A nanobody against a PaaI family thioesterase

Let's start with the surface this nanobody covers. The target is a PaaI family thioesterase from Bacillota, possibly one domain of a larger protein, and the site runs from the exposed face of a helix, through a stretch of mostly loop, to a beta strand. Everything said here about structures and binding is computed, and none of it is measured.

The target's sequence: MQWHVRRCERGWKLVSARFCACVRKGEKSLNEFEQRVEHFIALRTRAADTINAMVEMELVSADEESCTMTLRFPLRHWEMNPVGRTHGGILCTLLDMAMGGIAYACSDADFTPTIQMSVNFVKGSETGEDLYVKAVCDHCGSRMLMTRAVARLKPGDVVATAVGSYANNKKKAES

The starting nanobody: EVQLVESGGGVVQPGGSLRLSCVASRIISKYNVMAWYRQTPGNQRDWLATIVYSGLALYADSVKGRFTVSRDNAKNTVYLQMNSLRPEDTALYYCRDDNRVYWGQGTLVTVSS

Co-folded model of the target and the binder:
């Protein structure tokens, strides 16, 4: 059995260009990283009344080689604090989703619960803006996954920065 | 500005099959995620299945093996094939655009003899 990767559809190629698994012959398919990114996207909203299901989110790009994922979050009024700026807890949530997502995608974990986060709040954001969160998994250890993220409204317009660590948790094997 | 229209609901006998459709006015992102839910009166919506743009599908345990989600990206349409229907499958069925947090109006499925 040979593994071949073809040029992907233009849009998919932009997200994880070299990982669209545009297979010319023999095999499918999404590689393991691409499958994990799709699982992250599909699983986050399956419980309808959770904060994950209430947050609008779109994957912009994911890159296996750099272990990087960029998510776009259109900001909505319910996410604001009383003065009309994005609630600090919401920013933490969005950063946590992005860092946990790339930690999951770049590892063999079954789930990646948050161990800790540290966030710098640089400037405010508000309803109607698009927040882009770029997260990087810097270390994929057997027990811990070390990540960082930056939230921006546009290039050079930083809203928040973060570092975080995530557990590499696996379901017990039954053998 | 996204509109979702479910169709294909109806009355069917136990053991029967139905195919639901959800037509979206616009599915232009290759990262689009669509899902099916159902709801009975007085209860929260229960997740049934999720399908990403590539065709990867996940199912709730209660319907795995009986329901199949699929999509035709050229037609901006998602389908739910429901087989071996039981009276407890009677519900209002919704599709949802997970990216934009939009719900359709729902289509009623009644399974009764």
């Amino acid at each position: 059995m040979q593994w071949h990767v073809r040029r992907c559809e233009r849009g998919w190629k932009l997200v994880s260009a070299r990982f669209c698994a545009c297979v010319r012959k023999g095999e499918k398919s999404l590689n393991e990283f691409e499958q994990r990114v799709e699982h992250f996207i599909a699983l986050r909203t399956r419980a309808a009344d959770t904060i994950n299901a209430m947050v609008e989110m779109e994957l912009v790009s994911a890159d296996e080689e750099s272990c990087t994922m960029t998510l776009r979050f259109p900001l909505r009024h319910w996410e604001m604090n009383p003065v009309g700026r994005t609630h600090g807890g919401i920013l933490c949530t969005l950063l946590d989703m992005a860092m946990g997502g790339i930690a999951y995608a770049c590892s063999d974990a079954d789930f990646t619960p948050t161990i800790q986060m540290s966030v710098n709040f640089v400037k405010g954001s508000e309803t109607g803006e698009d927040l882009y969160v770029k997260a990087v998994c810097d270390h994929c250890g057997s027990r811990m996954l070390m990540t960082r993220a930056v939230a921006r409204l546009k290039p050079g317009d930083v809203v928040a920065t973060a570092v975080g660590s995530y557990a590499n948790n696996k379901k017990k094997a039954e053998s | 500005e996204v509109q979702l229209v479910e169709s294909g609901g109806g009355v069917v006998q136990p053991g029967g099959s139905l195919r639901l459709s959800c037509v979206a006015s616009r599915i232009i992102s290759k990262y689009n995620v669509m899902a099916w839910y159902r709801q009975t009166p007085g209860n929260q919506r229960d997740w049934l299945a999720t399908i990403v743009y590539s065709g990867l599908a996940l199912y709730a345990d209660s319907v795995k093996g009986r329901f199949t989600v699929s999509r035709d990206n050229a037609k901006n349409t998602v389908y739910l094939q429901m087989n071996s229907l039981r009276p407890e499958d009677t519900a209002l069925y919704y599709c949802r655009d997970d990216n934009r947090v939009y719900w359709g109006q729902g289509t009623l499925v009644t399974v009764s003899s």

Numbering runs sequentially along each chain, with no antibody scheme. At the outset, the binder's CDR2 lies on the target helix from Glu38 to Leu43, its framework meets Thr45 to Asp49, and CDR1 and CDR3 reach the strand around Glu58. Each trial makes a substitution in the running best and is judged against it.

Trial 1. The bottom line on Ser54Leu is much poorer predicted binding. In CDR2, Ser54 hydrogen-bonds to the target's Glu38, and with leucine the binder has no dependable placement. A hydrocarbon side chain cannot donate a hydrogen bond to a carboxylate, which may be the cost.

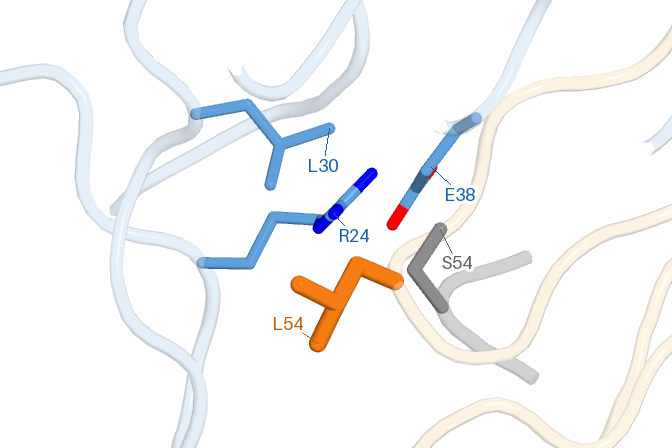
Ser54Leu near the target's Arg24, Leu30 and Glu38, with the old side chain gray, the new one orange and target residues blue, as in all the close-ups. Dashes in these pictures mark polar contacts in a single prediction; some don't hold up in repeat predictions, and the text doesn't count them.

Trial 2. Introducing Tyr53Thr is expected to lower binding. This CDR2 tyrosine has no consistent contact with the target, yet threonine leaves the pose uncertain. The contacts don't explain that, though the ring might support the binder's own loops.

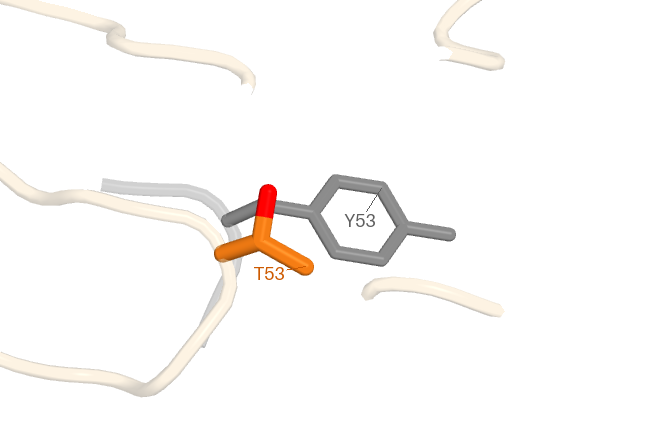
Tyr53Thr, with no target residue close enough to be drawn.

Trial 3. Should Tyr31Phe be adopted, the target is predicted to be held more weakly. Tyr31, in CDR1, rests against Leu59 on the target strand. Phenylalanine keeps the ring but yields no reliable pose, so the hydroxyl may matter, although we see no hydrogen bond from it.

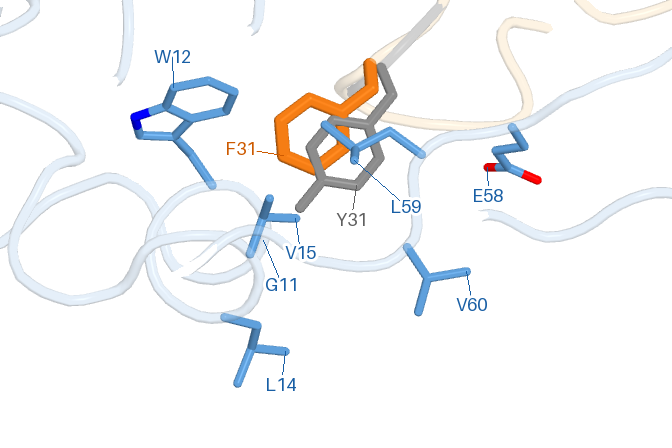
Tyr31Phe, laid onto the earlier design's pose, near the target's Trp12, Leu14, Glu58, Leu59 and Val60.

Trial 4. Asn99Tyr: a worse binder, by prediction. In CDR3, Asn99 pairs backbone to backbone with the target's Met57 and also hydrogen-bonds to that backbone through its side chain. With tyrosine the complex is poorly defined, perhaps because a large ring hinders so close an approach.

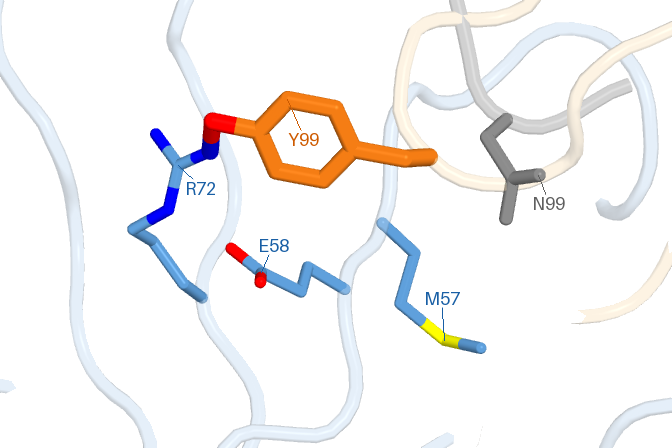
Asn99Tyr beside the target's Met57, Glu58 and Arg72.

Trial 5. For Leu58Met, the bottom line is a steep fall in computed binding. The binder's Leu58, in CDR2, sits against Leu43 of the target helix, and methionine gives no trustworthy pose. Both are hydrophobic, so leucine's compact, branched shape may be what suits this spot.

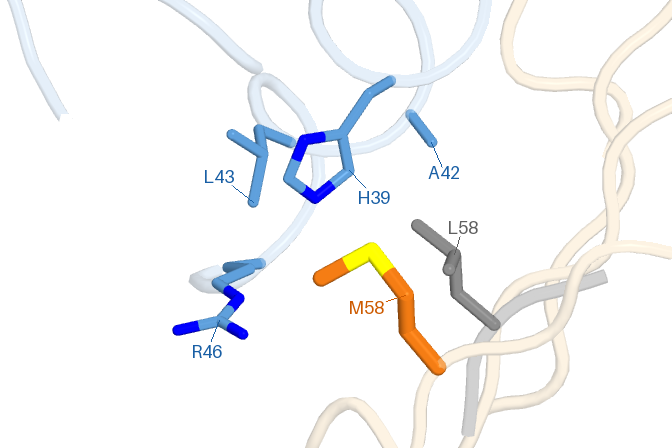
Leu58Met facing the target's His39, Ala42, Leu43 and Arg46.

Trial 6. Introducing Asn99Thr is predicted to raise binding. Threonine keeps the backbone pairing with the target's Met57, gives up asparagine's side-chain hydrogen bond, and leans on the target's Glu58. Short, beta-branched residues favor an extended backbone, which plausibly suits pairing with a neighboring chain better than a bulky tyrosine does. This variant becomes the running best.

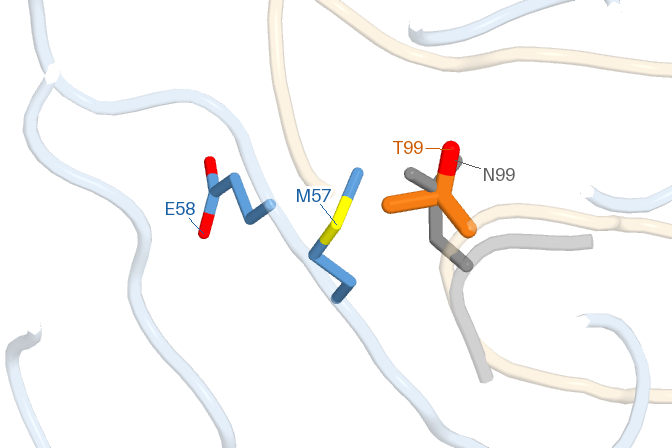
Asn99Thr alongside the target's Met57 and Glu58.

Trial 7. With Ser54Arg adopted, the modelled hold on the target is far weaker. You might expect arginine to turn serine's hydrogen bond with the target's Glu38 into a salt bridge, but no convincing pose emerges. Together with the leucine result, this suggests that the position prefers a small side chain. We keep serine.

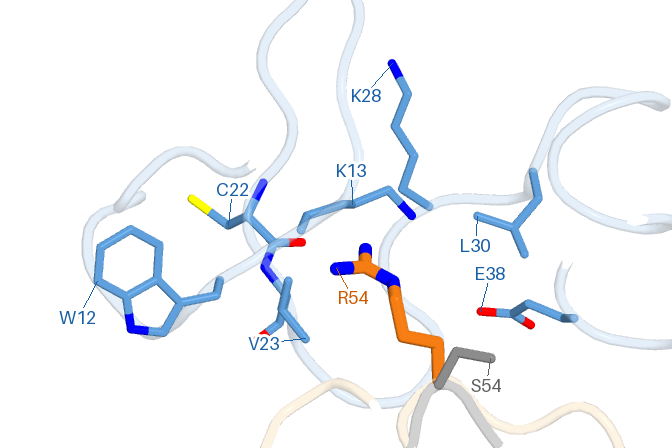
Ser54Arg, laid onto the earlier design's pose, near the target's Trp12, Lys13, Lys28, Leu30 and Glu38.

Trial 8. Asp98Gln: a worse binder in the model. Asp98, in CDR3, both touches and hydrogen-bonds to the target's Thr45. Glutamine keeps only the touch, and the binder's Leu56 loses contact with the target's Glu38. The longer side chain may fit awkwardly against the helix end.

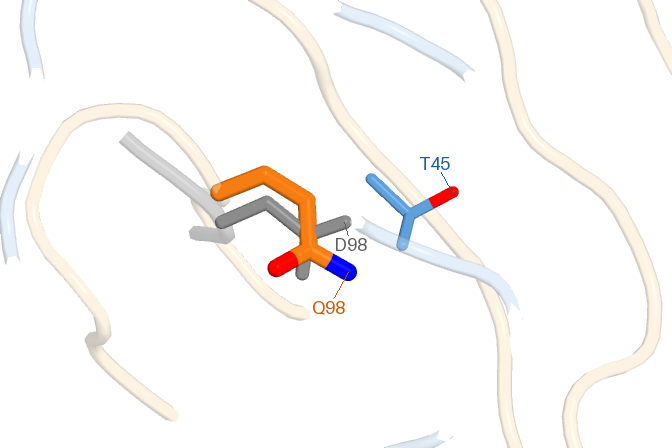
Asp98Gln next to the target's Thr45.

Trial 9. The bottom line on Leu56His is sharply poorer predicted binding. Leu56, in CDR2, lies across the target's Glu38 and His39, and histidine leaves the binder without a settled position. Even polar residues offer hydrocarbon surface along their stems, which leucine probably covers better than a rigid, polar ring.

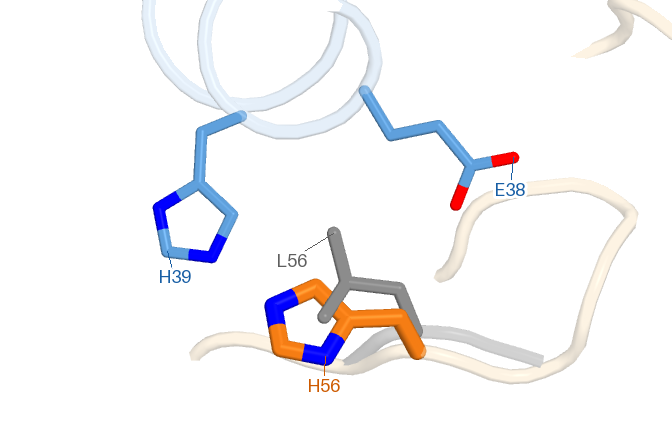
Leu56His, laid onto the earlier design's pose, by the target's Glu38 and His39.

Trial 10. Introducing Asp98Ala is expected to raise binding. Aspartate's contacts with the target's Thr45 give way to a backbone hydrogen bond with Arg44, and the pose shifts. The binder's Trp47 now touches Thr45, its Thr50 hydrogen-bonds to that same residue, and its Val33 reaches Ala42, while its Leu56 and Leu58 part from Glu38 and Leu43 respectively. So the aspartate's hydrogen bond is dispensable, and a smaller side chain seems to let the binder settle differently around the helix end. We carry Ala98 forward with Thr99.

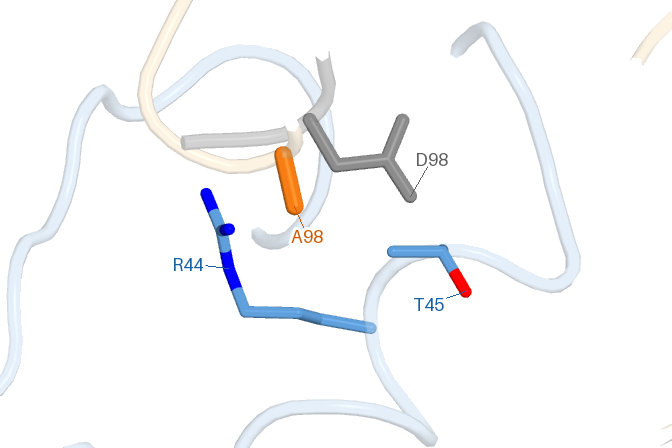
Asp98Ala beside the target's Arg44 and Thr45.

Trial 11. Should Tyr31Asn be adopted, we expect the target to be held more weakly. Asparagine trades packing on the target's Leu59 for a hydrogen bond to its backbone, and the pose moves. The binder gains contact from Arg96 to Ala53 and backbone pairing from Thr99 to Met57, but its Val33, Val52 and Ser54 lose their packing against the target's Ala42, Glu38 and Leu30 respectively. Neither a ring alone nor a polar group alone matches tyrosine, so the position may need both.

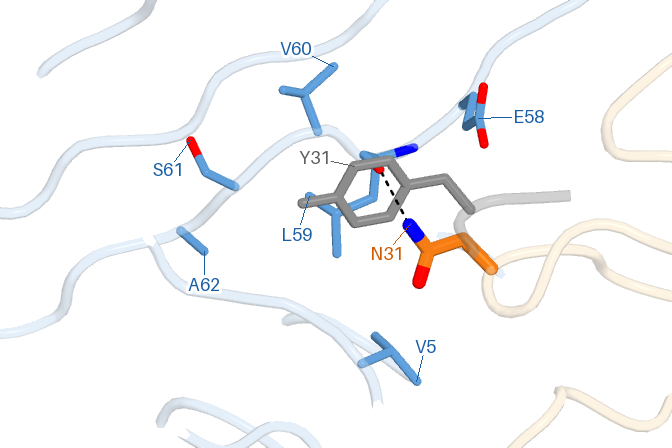
Tyr31Asn near the target's Val5, Glu58, Leu59, Val60, Ser61 and Ala62.

Trial 12. Ala98Leu: a much worse binder, as computed. In place of alanine's backbone hydrogen bond to the target's Arg44, leucine presses on Arg44 and Thr45 and pairs its backbone with Met57. Those contacts sound useful and don't explain the drop by themselves. Still, aspartate, glutamine and leucine all trail alanine, which points to limited room here.

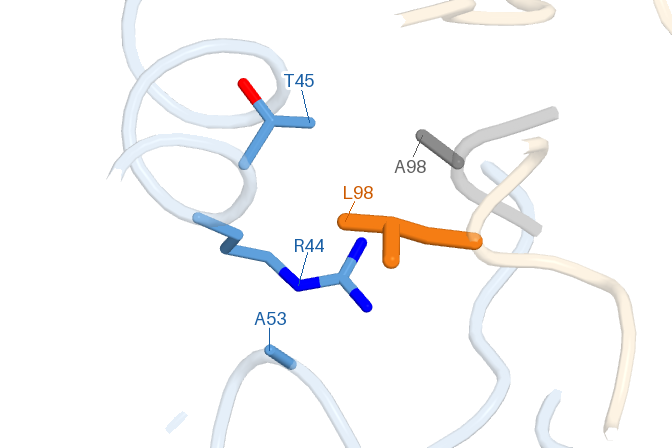
Ala98Leu near the target's Arg44, Thr45 and Ala53.

Trial 13. The bottom line on Val101Leu is improved predicted binding. In CDR3, valine touches the target's Met54 and Glu56, and leucine adds Val55 between them. The pose shifts, bringing the binder's Leu58 onto the target's Ala42 and taking its Val33 off. The extra reach probably covers this partly hydrophobic stretch more fully. Leu101 joins the running best.

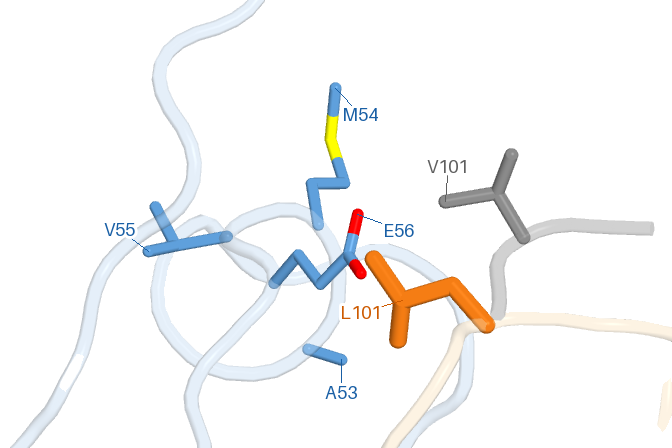
Val101Leu, with the old binder laid onto the new pose, by the target's Ala53, Met54, Val55 and Glu56.

Trial 14. Introducing Ser54Leu, now alongside the CDR3 substitutions, is predicted to lower binding. This time leucine has a defined pose, lying against the target's Leu30 and Glu38, with a backbone hydrogen bond to Glu38 replacing the side-chain one. The binder's Leu56 regains Glu38, and its Arg100 moves away from the like-charged Arg72 of the target. Even these apparent gains don't seem to make up for losing a small hydroxyl side chain, so serine stays.

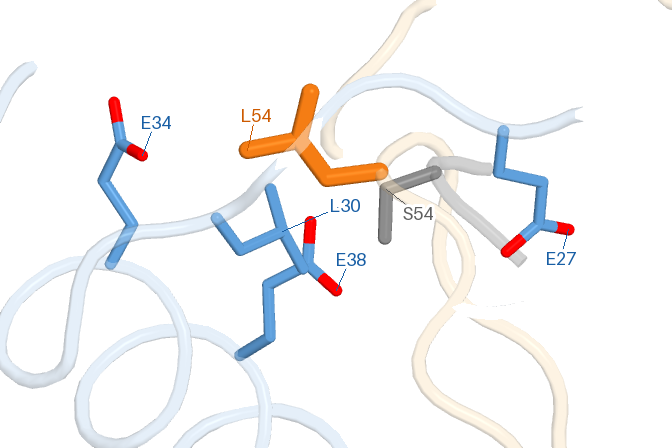
Ser54Leu among the target's Glu27, Leu30, Glu34 and Glu38.

Trial 15. Should Val52Ala be adopted, the predicted grip on the target is far weaker. At this CDR2 position both residues touch the target's Glu38, and the binder's Val33 even regains Ala42. The contacts leave so large a loss unexplained, though removing valine's methyl groups may loosen the packing against the helix.

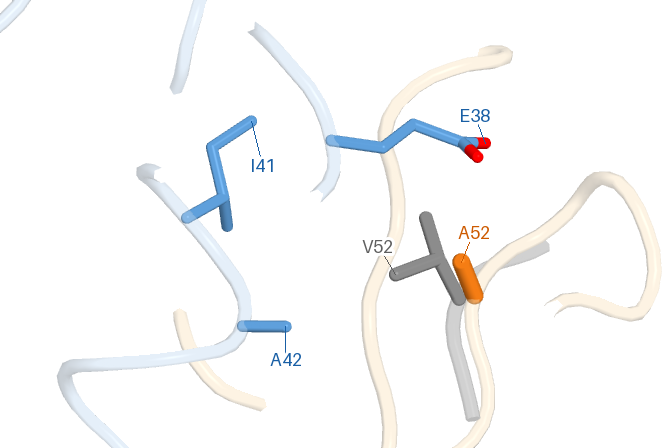
Val52Ala facing the target's Glu38, Ile41 and Ala42.

The best design overall is the one from trial 13, Asp98Ala/Asn99Thr/Val101Leu. It has a confidently modelled interface and is predicted to bind far better than the starting nanobody.

Its sequence: EVQLVESGGGVVQPGGSLRLSCVASRIISKYNVMAWYRQTPGNQRDWLATIVYSGLALYADSVKGRFTVSRDNAKNTVYLQMNSLRPEDTALYYCRDATRLYWGQGTLVTVSS

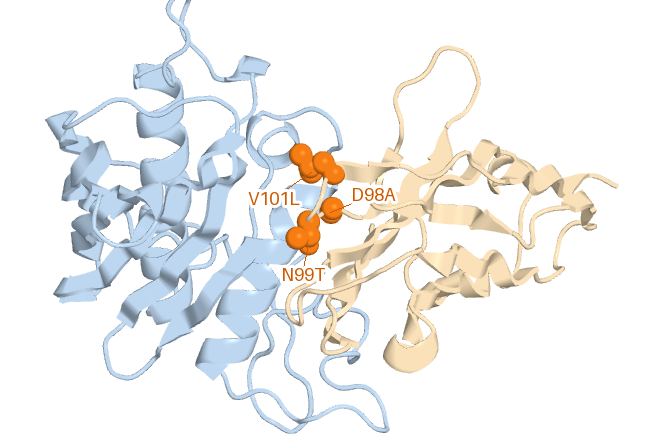
The whole final complex, with the target pale blue, the binder pale orange and the side chains that differ from the start as orange spheres.

So what does this target want from a binder? Along its helix, the predictions favor branched hydrophobic side chains at binder positions 52, 56 and 58, and a small hydrogen-bond donor, Ser54, facing Glu38. Around the target's Thr45 they favor a tiny residue at binder position 98, with the binder's Tyr37, Trp47 and Thr50 supplying contacts, though these are never varied. Toward the strand, they favor the binder's Tyr31 on Leu59, a short Thr99 against Glu58, and Leu101 across Met54 to Glu56.

The predictions argue against bulk at binder positions 54, 98 and 99, against trimming Val52 or Tyr53, and against histidine at 56, methionine at 58, or phenylalanine or asparagine at 31. They also warn against choosing by contacts alone, since a larger side chain can touch more of this target and still give weaker modelled binding.